Fitting a helical minibinder to the loops of a phosphoesterase

The surface covered by this binder was made of loops on a phosphoesterase from Eubacteriales, and it mixed aromatic rings with histidines, asparagines and positively charged side chains. The structures and binding changes described here all came from a computational model, and none was measured.

Target sequence: MKVLVFSDSHSNIENMEKAIKMFENEIVGIIHLGDYVGDVEKIKKIYKDKCFLQVSGNNDFTDISNEKIVDINGYKVFLTHGHEYNVYFGIDKLYYRLNEIGVNIGLYGHTHKPFVFFEDDFLILNPGSISFPRGFSVSTFALIEFLDNISYKFYGIFDDTIKEITK

Starting binder, 85 residues: SEKEFEDELKGLKAVVDAVKRNGGSEVTLEASLDVLDDFVNELGIPKRYLKDVQEIFDVIKEFVKNDPRLLEYHDKVYKDFKALL

The two are predicted to dock like this:
């Protein structure tokens, strides 16, 4: 099972549409980690046969939860925007939270920077911002494959070209 | 919200205080600029905190001024901040 992971689209759906079109025949679903949940509603109208999972961000005013635990192919995955976990300065609070709830996979956003920690069957991943990268990064997203083990890839958006990047 | 701004500002002030005492790693200084960019370009800054944010920019600049990459990032975000003043 392959899933696209986006965050921090901020009213711009163009890059999400491009990424989904590139992978539409490979993926079963899309995760969006907040800012803004309304962008997912627009994409749902285009891709009605895809599964969407979303959490709200710090700039979302909605009934959608800011965190969830979901099951993907037998893996428990913690979804959060990350703004409650001090994620600008590291993953320590998020790592502690995952251990508290017995979950080995955490996906977060908020920082607008791609990040991955993958050690000892423990995955923490931020796809970066699909729309507004921070610092000198580019707009990014992730693709996660949930099989007998977990694998991931990051992609950067260079003008209108999507290329795999190393993280 | 103003509550979310205040919570993030409190965290950033603690980091900046540590930077003043002990210096900051490249990672810590860049993360501080990420928070400042969030304040300026996303979350918004309540008017009563503009001076606090200005003081944080001043501190960070002293620690990045000999790092061309981080100085460029600082100056980009600071330009946006100045437009709010």
């Amino acid at each position: 099972m392959k899933v696209l992971v986006f965050s921090d689209s901020h009213s711009n759906i163009e890059n999400m549409e491009k990424a989904i079109k590139m992978f539409e025949n490979e993926i079963v679903g899309i995760i969006h980690l907040g800012d803004y949940v309304g962008d997912v509603e627009k994409i749902k109208k285009i891709y009605k046969d895809k599964c969407f999972l979303q959490v709200s961000g710090n700039n979302d005013f909605t009934d959608i939860s800011n965190e969830k635990i979901v099951d993907i192919n037998g893996y428990k995955v913690f979804l959060t925007h990350g703004h409650e976990y001090n994620v600008y300065f590291g993953i320590d609070k998020l790592y502690y939270r995952l251990n508290e709830i017995g979950v080995n996979i955490g996906l977060y956003g908020h920082t607008h920077k791609p990040f991955v920690f993958f050690e000892d069957d423990f995955l923490i991943l931020n796809p970066g911002s699909i729309s507004f990268p921070r610092g000198f990064s580019v707009s990014t997203f992730a693709l996660i494959e949930f099989l007998d083990n977990i694998s991931y890839k990051f992609y950067g958006i260079f003008d209108d070209t999507i290329k795999e990047i190393t993280k | 919200s103003e509550k979310e701004f205040e919570d993030e500002l409190k965290g950033l002030k603690a980091v900046v205080d540590a930077v003043k005492r002990n210096g900051g790693s490249e990672v810590t200084l860049e993360a501080s600029l990420d928070v400042l960019d969030d304040f300026v370009n996303e979350l918004g800054i309540p008017k009563r905190y503009l001076k606090d944010v200005q003081e944080i920019f001043d501190v960070i600049k002293e620690f990045v001024k000999n790092d061309p990459r981080l100085l460029e990032y600082h100056d980009k975000v600071y330009k946006d901040f100045k437009a709010l003043l």

At the start, the binder's helix 2 lay against the target's Y88, F89, K113 and R134. Helix 1 reached the target's N58, F89 and H110, and helix 4 met its G135 and F136. In each round, a script made replacements in the baseline, the best binder so far.

The first round tried D34→R + E42→D. The binder's D34 had formed a salt bridge with the target's K113, while E42 had paired with its R134 and hydrogen-bonded to its H112. With these replacements, affinity was predicted to decrease sharply. No reliable binding arrangement emerged. Arginine at 34 would face two positive target residues, K113 and R134, a plausible source of repulsion, though the replacements were not tested apart.

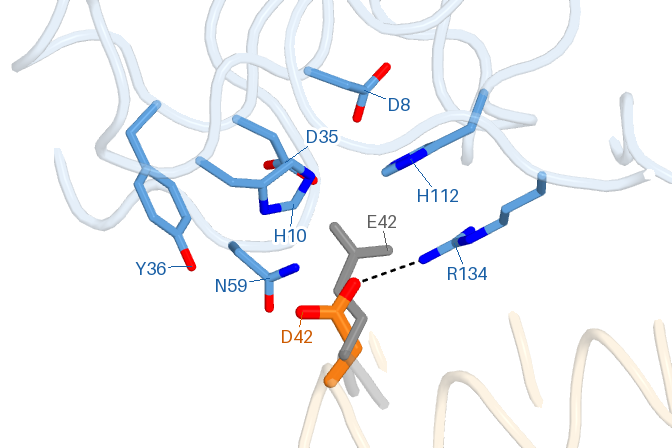
E42→D near the target's H10, H112 and R134, with the old side chain in gray, the new one in orange and target residues in blue. Dashes in these pictures mark polar contacts in a single prediction; the description keeps to bonds found in a majority of the models.

Next came A31→F + S32→V + E42→H. A31 had rested on the target's F89, S32 had grazed it, and E42 had paired with its R134. Predicted affinity stood far below the baseline's, and the model could not place the binder with confidence. Histidine gave up the negative charge, and phenylalanine may have been too bulky for an alanine's space.

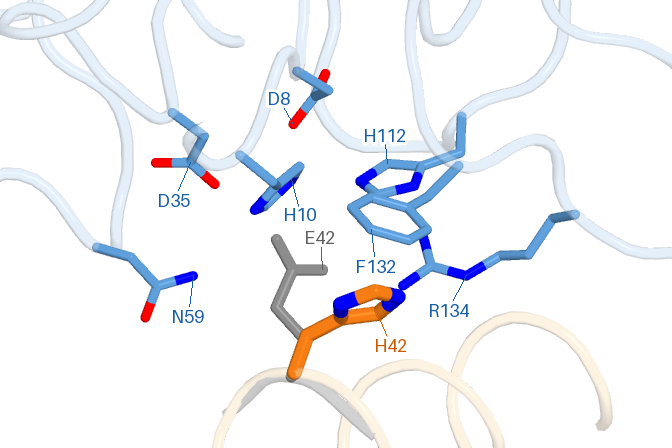
E42→H, overlaid on the earlier pose, near the target's H10, H112 and R134.

E42→Q + Y73→P changed that same acid and a tyrosine lying against the target's G135 and F136. The model expected binding to fall steeply and found no convincing complex. Glutamine cannot form a salt bridge, and proline tends to break helices, so either could have been responsible.

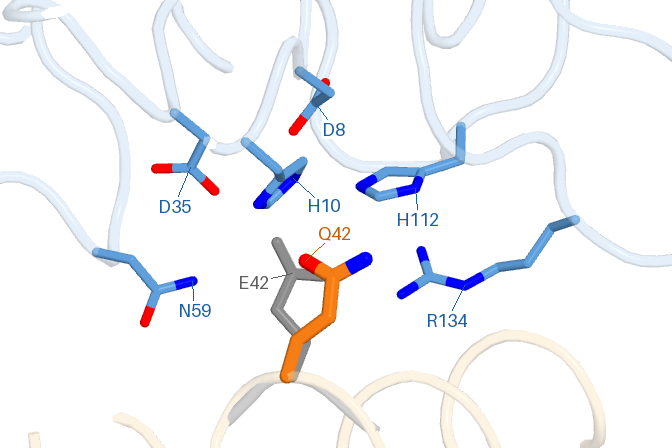
E42→Q, overlaid on the earlier pose, beside the target's H112 and R134.

In D37→W + L43→S + Y73→M, the aspartate had been another partner of the target's R134. L43 had brushed the target's N58 and N59, and Y73 had covered its G135 and F136. Affinity seemed likely to drop a long way, according to the model. The binder's position was uncertain, perhaps because it had lost a charge pair and an aromatic contact together.

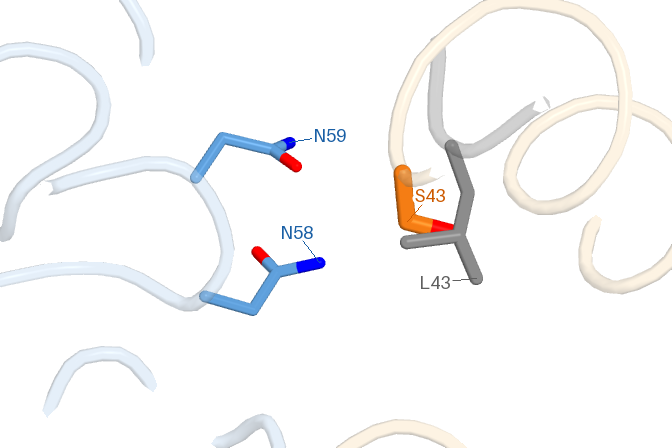
L43→S next to the target's N58 and N59.

E8→M + D37→G replaced a hydrogen-bonding partner of the target's H110 and a salt-bridge partner of its R134. Computed affinity ended up well below the baseline's, with no dependable structure to inspect. Neither new residue could keep those polar interactions, and glycine may also have loosened helix 2.

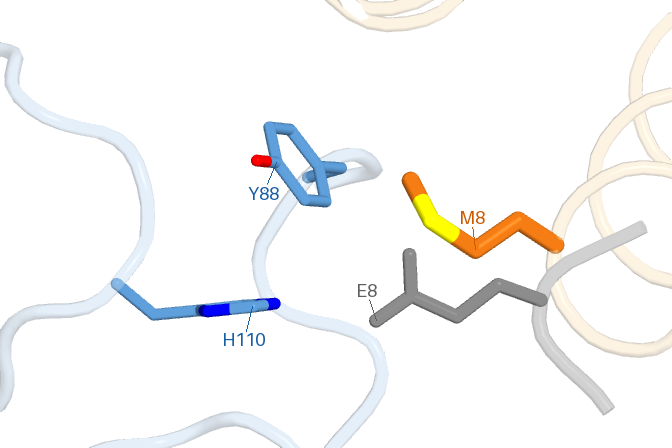
E8→M with the target's Y88 and H110.

T28→L came alone, at a position on helix 2 that had only skimmed the target's F89. The model expected binding to rise, and this became the baseline. Leucine settled against the ring, probably because its longer, nonpolar side chain covered it better than threonine could. Elsewhere, the binder's E4 gained a hydrogen bond to the target's N58, and its E30 picked up a contact with the target's F136 while E72 lost one.

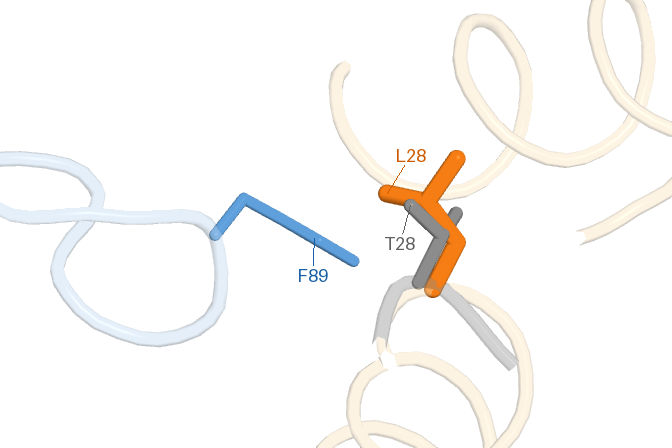
T28→L beside the target's F89.

The following round combined V27→E + R69→K + K76→R. Of the old residues, only R69 had a steady target contact, with F136. Affinity was predicted to increase, and all three were carried forward. K69 stayed on that ring, E27 made no lasting contact, and R76 hydrogen-bonded to the backbone of the target's G135. The binder's Y73 gained a bond to that backbone too, and D38 gained one to the target's Y88. Arginine's reach may have helped, although its share could not be separated.

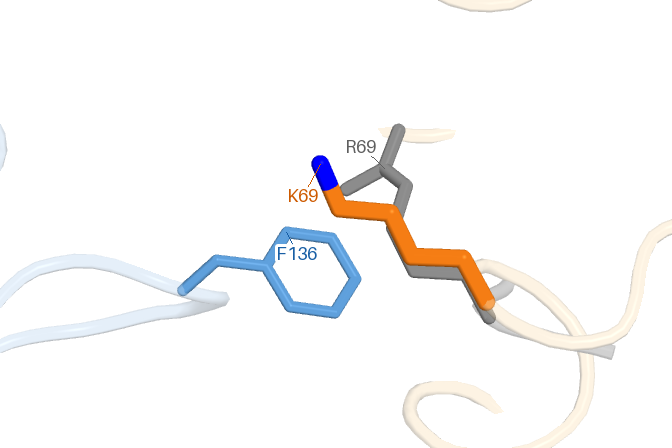
R69→K beside the target's F136.

V15→L + E30→R altered a valine on the target's F89 and a glutamate that paired with its K113 and touched its F136. Modelled affinity stood far below the baseline's, and no trustworthy complex was found. Arginine would turn an attraction to the lysine into a repulsion, and leucine may have crowded the F89 ring.

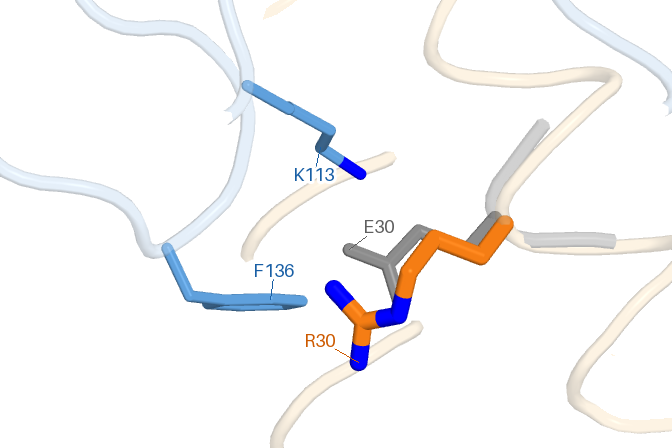
E30→R, overlaid on the earlier pose, near the target's K113 and F136.

For L12→A + K20→M + D80→E, the only previous contact was a faint one between L12 and the target's F89. The model expected binding to fall. None of the new residues held a steady contact, and the binder's E42 came close to the target's similarly charged D8. That repulsion, or poorer packing around the alanine, may have mattered, but the contacts offered no firm explanation.

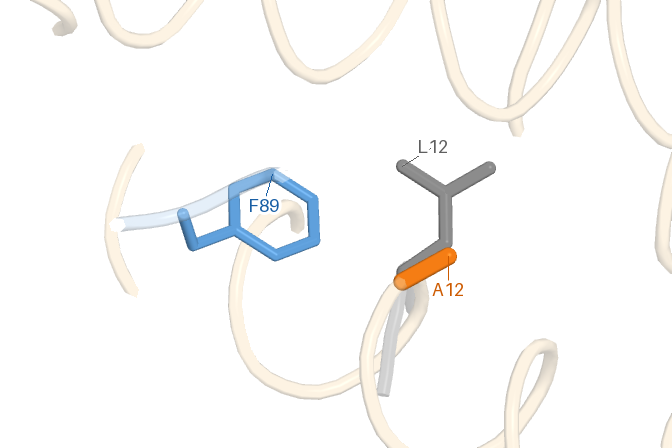
L12→A near the target's F89.

Then came E4→D + L12→M + E30→L. E4 had hydrogen-bonded to the target's N58, L12 had grazed its F89, and E30 had engaged its K113 and F136. Affinity was predicted to decrease. M12 now lay against F89 and L30 kept the F136 contact, but the K113 salt bridge was gone and the shorter D4 hardly reached N58. The binder's D38 also lost its hydrogen bond to the target's Y88. The added nonpolar contact apparently did not cover these polar losses.

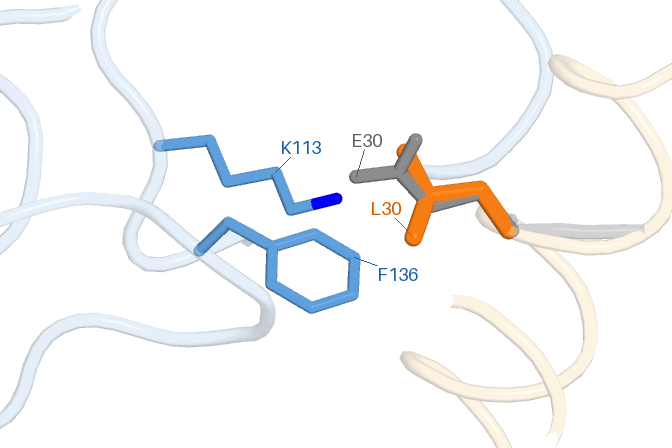
E30→L with the target's K113 and F136.

L28→R + V35→L + D38→W changed three residues that met the target's aromatic pair: L28 at F89, D38 at Y88 and V35 at both. Predicted affinity landed far below the baseline's. The binder shifted, with L35 still on both rings, W38 against the target's Y88 and H110, and R28 out of steady contact. Hydrogen bonds from binder positions 4 and 38 disappeared. Extra bulk may have displaced the helix, and arginine was probably a poor substitute for leucine on the ring.

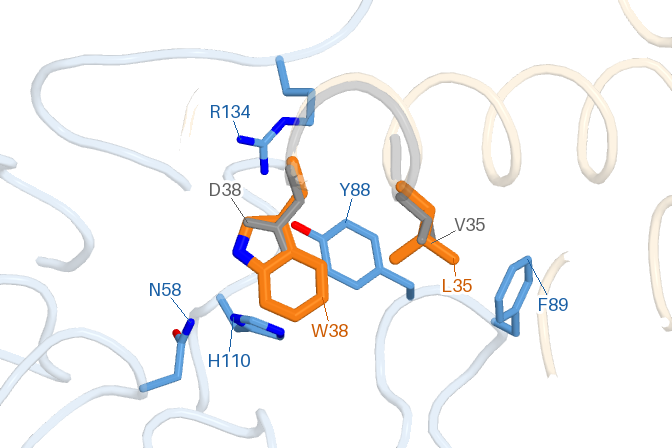
D38→W + V35→L among the target's Y88, F89, H110 and R134.

In G11→V + E42→D, the glycine had made no steady contact. E42 had touched the target's H10, bonded to its N59 and H112 and paired with its R134, but had also sat near its negative D35. The model expected binding to rise, and the pair entered the baseline. V11 joined the residues on the target's F89, while D42 kept only the salt bridge and no longer approached D35. Better ring coverage and less repulsion could both have contributed. The result also pointed to D34→R as the likelier trouble in the first round.

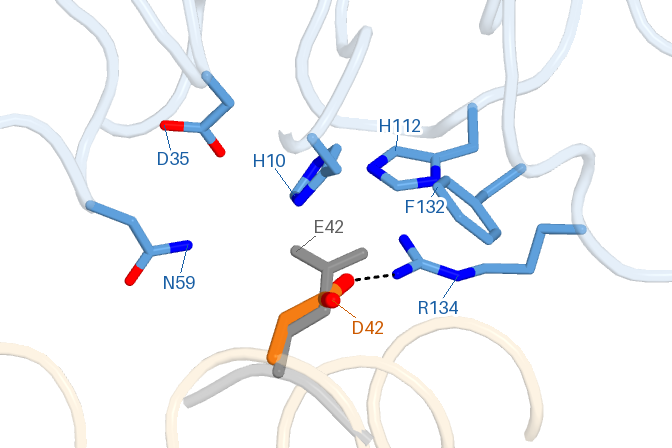
E42→D near the target's D35, H112 and R134.

D34→W + D42→R replaced the acids paired with the target's K113 and R134, respectively. A large decrease in affinity was predicted, and the model settled on no clear arrangement. Removing two salt bridges and bringing a positive charge toward R134 probably ran against the charge pattern of this surface.

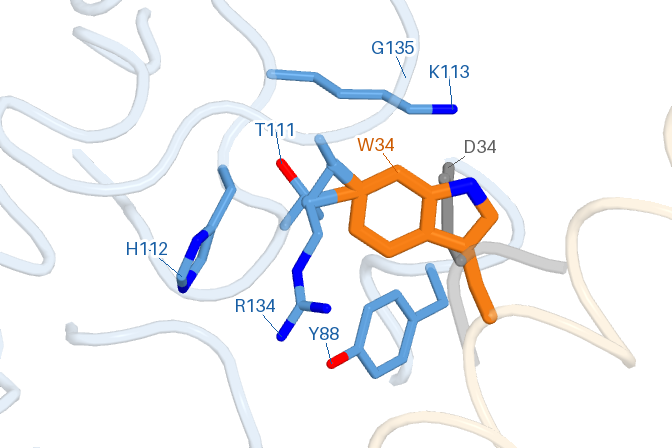
D34→W among the target's Y88, K113 and R134.

Y73→F removed just the hydroxyl from a tyrosine that lay on the target's G135 and F136 and hydrogen-bonded to the G135 backbone. Computed affinity stood far below the baseline's. The ring still touched both residues, but the bond vanished, as did the contact between the binder's L70 and the target's F136. With no other replacement involved, this suggested that the hydroxyl helped anchor helix 4.

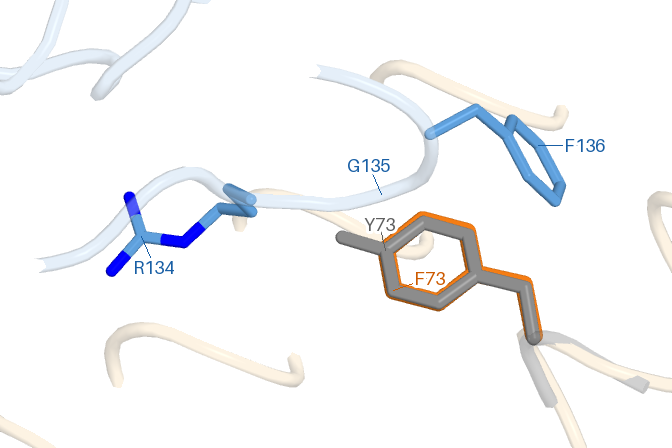
Y73→F beside the target's R134, G135 and F136.

E4→P + K69→P + L70→K changed the hydrogen-bonding partner of the target's N58 and two residues resting on its F136. The model expected binding to fall heavily. P4 and K70 had no steady contacts, P69 only brushed F136, and the binder's E30 left that ring too. The binder's D42 gained a bond to the target's N59 but neared its negative D35. Uncovering F136 was a likely cost, possibly compounded by prolines in two helices.

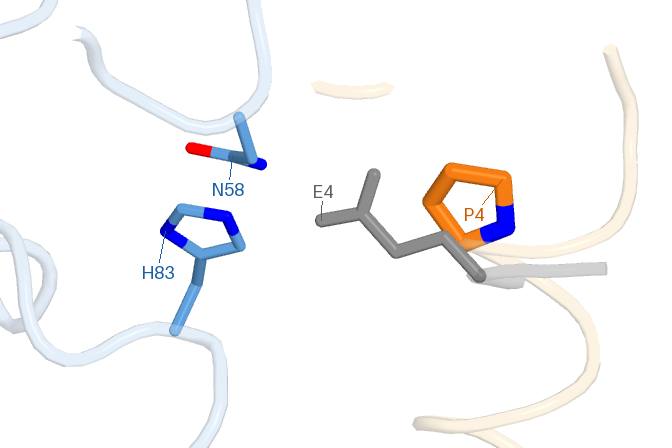
E4→P near the target's N58 and H83.

With E4→V + L28→Y, the residues replaced had been in contact with the target's N58 and F89, respectively. Affinity was predicted to stay about the same, so the baseline was kept. V4 leaned on the target's H83 instead, and Y28 made only a glancing contact with F89. The N58 hydrogen bond therefore looked dispensable, perhaps because the new contact compensated.

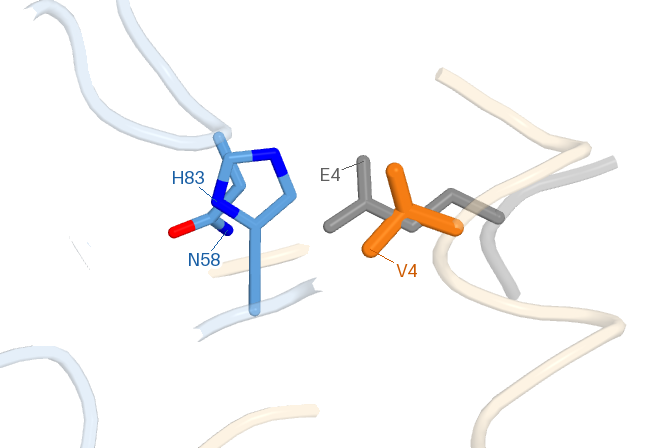
E4→V with the target's N58 and H83.

D42→K + R76→L replaced the salt-bridge partner of the target's R134 and a residue bonded to its G135 backbone. Modelled affinity came out far below the baseline's. K42 touched the target's H10 but sat near the positive R134, and L76 had no steady contact. The binder's D34 gained a backbone hydrogen bond to R134, while D37 stopped resting against that residue and E30 and L70 left the target's F136. Charge reversal and the lost G135 bond probably both hurt.

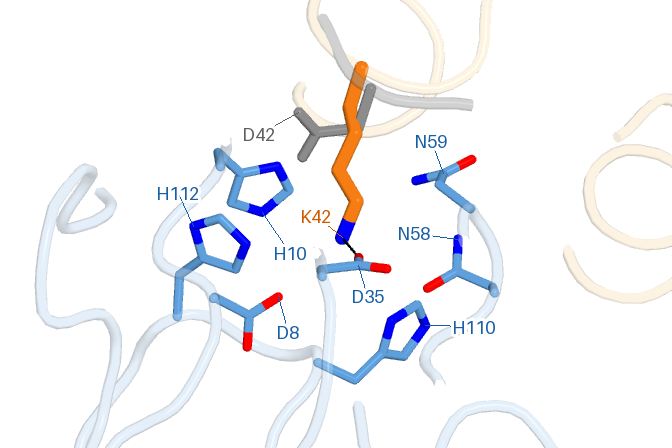
D42→K among the target's H10, D35, N59 and H112.

In V15→I + S32→D + D42→Y, V15 had lain on the target's F89, S32 had skimmed it, and D42 had paired with its R134. The model expected binding to fall a long way and could not position the binder reliably. Tyrosine removed the charge pair, and aspartate put a charge beside a nonpolar ring, so either may have contributed.

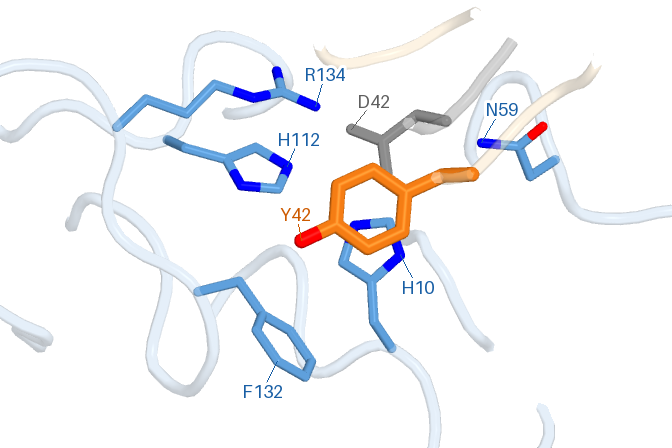
D42→Y near the target's H10, H112 and R134.

The best design overall carried G11→V + V27→E + T28→L + E42→D + R69→K + K76→R. Its predicted binding was far better than the starting binder's, and the model was confident in its interface.

Final binder: SEKEFEDELKVLKAVVDAVKRNGGSEELLEASLDVLDDFVNDLGIPKRYLKDVQEIFDVIKEFVKNDPKLLEYHDRVYKDFKALL

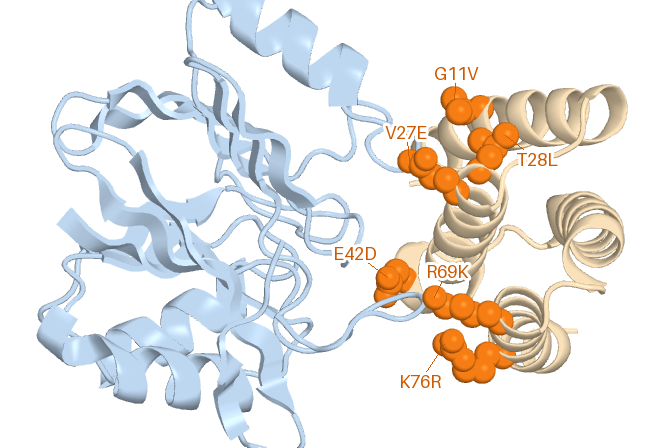
The whole final complex, with the target in pale blue, the binder in pale orange and side chains that differ from the start as orange spheres.

The predictions favored modest nonpolar side chains around the target's F89, supplied by the binder's V11, V15, L28, A31 and V35, with leucine at 28 the one gain shown in isolation. They also favored acids facing the target's positive residues: the binder's E30 and D34 for K113, and D37, D38 and D42 for R134. At the target's G135 and F136, they favored the binder's K69 and L70 against the ring, with Y73 and R76 hydrogen-bonding to the backbone. The tyrosine hydroxyl had the clearest support there. At the edge, the binder's E8 bonded to the target's H110, while position 4 appeared more flexible in its needs.

The predictions argued against neutralizing or reversing those acids, adding large rings at binder positions 31, 34 or 38, and putting proline in the contacting helices. Those warnings came from combined replacements, so they are less certain for any single position.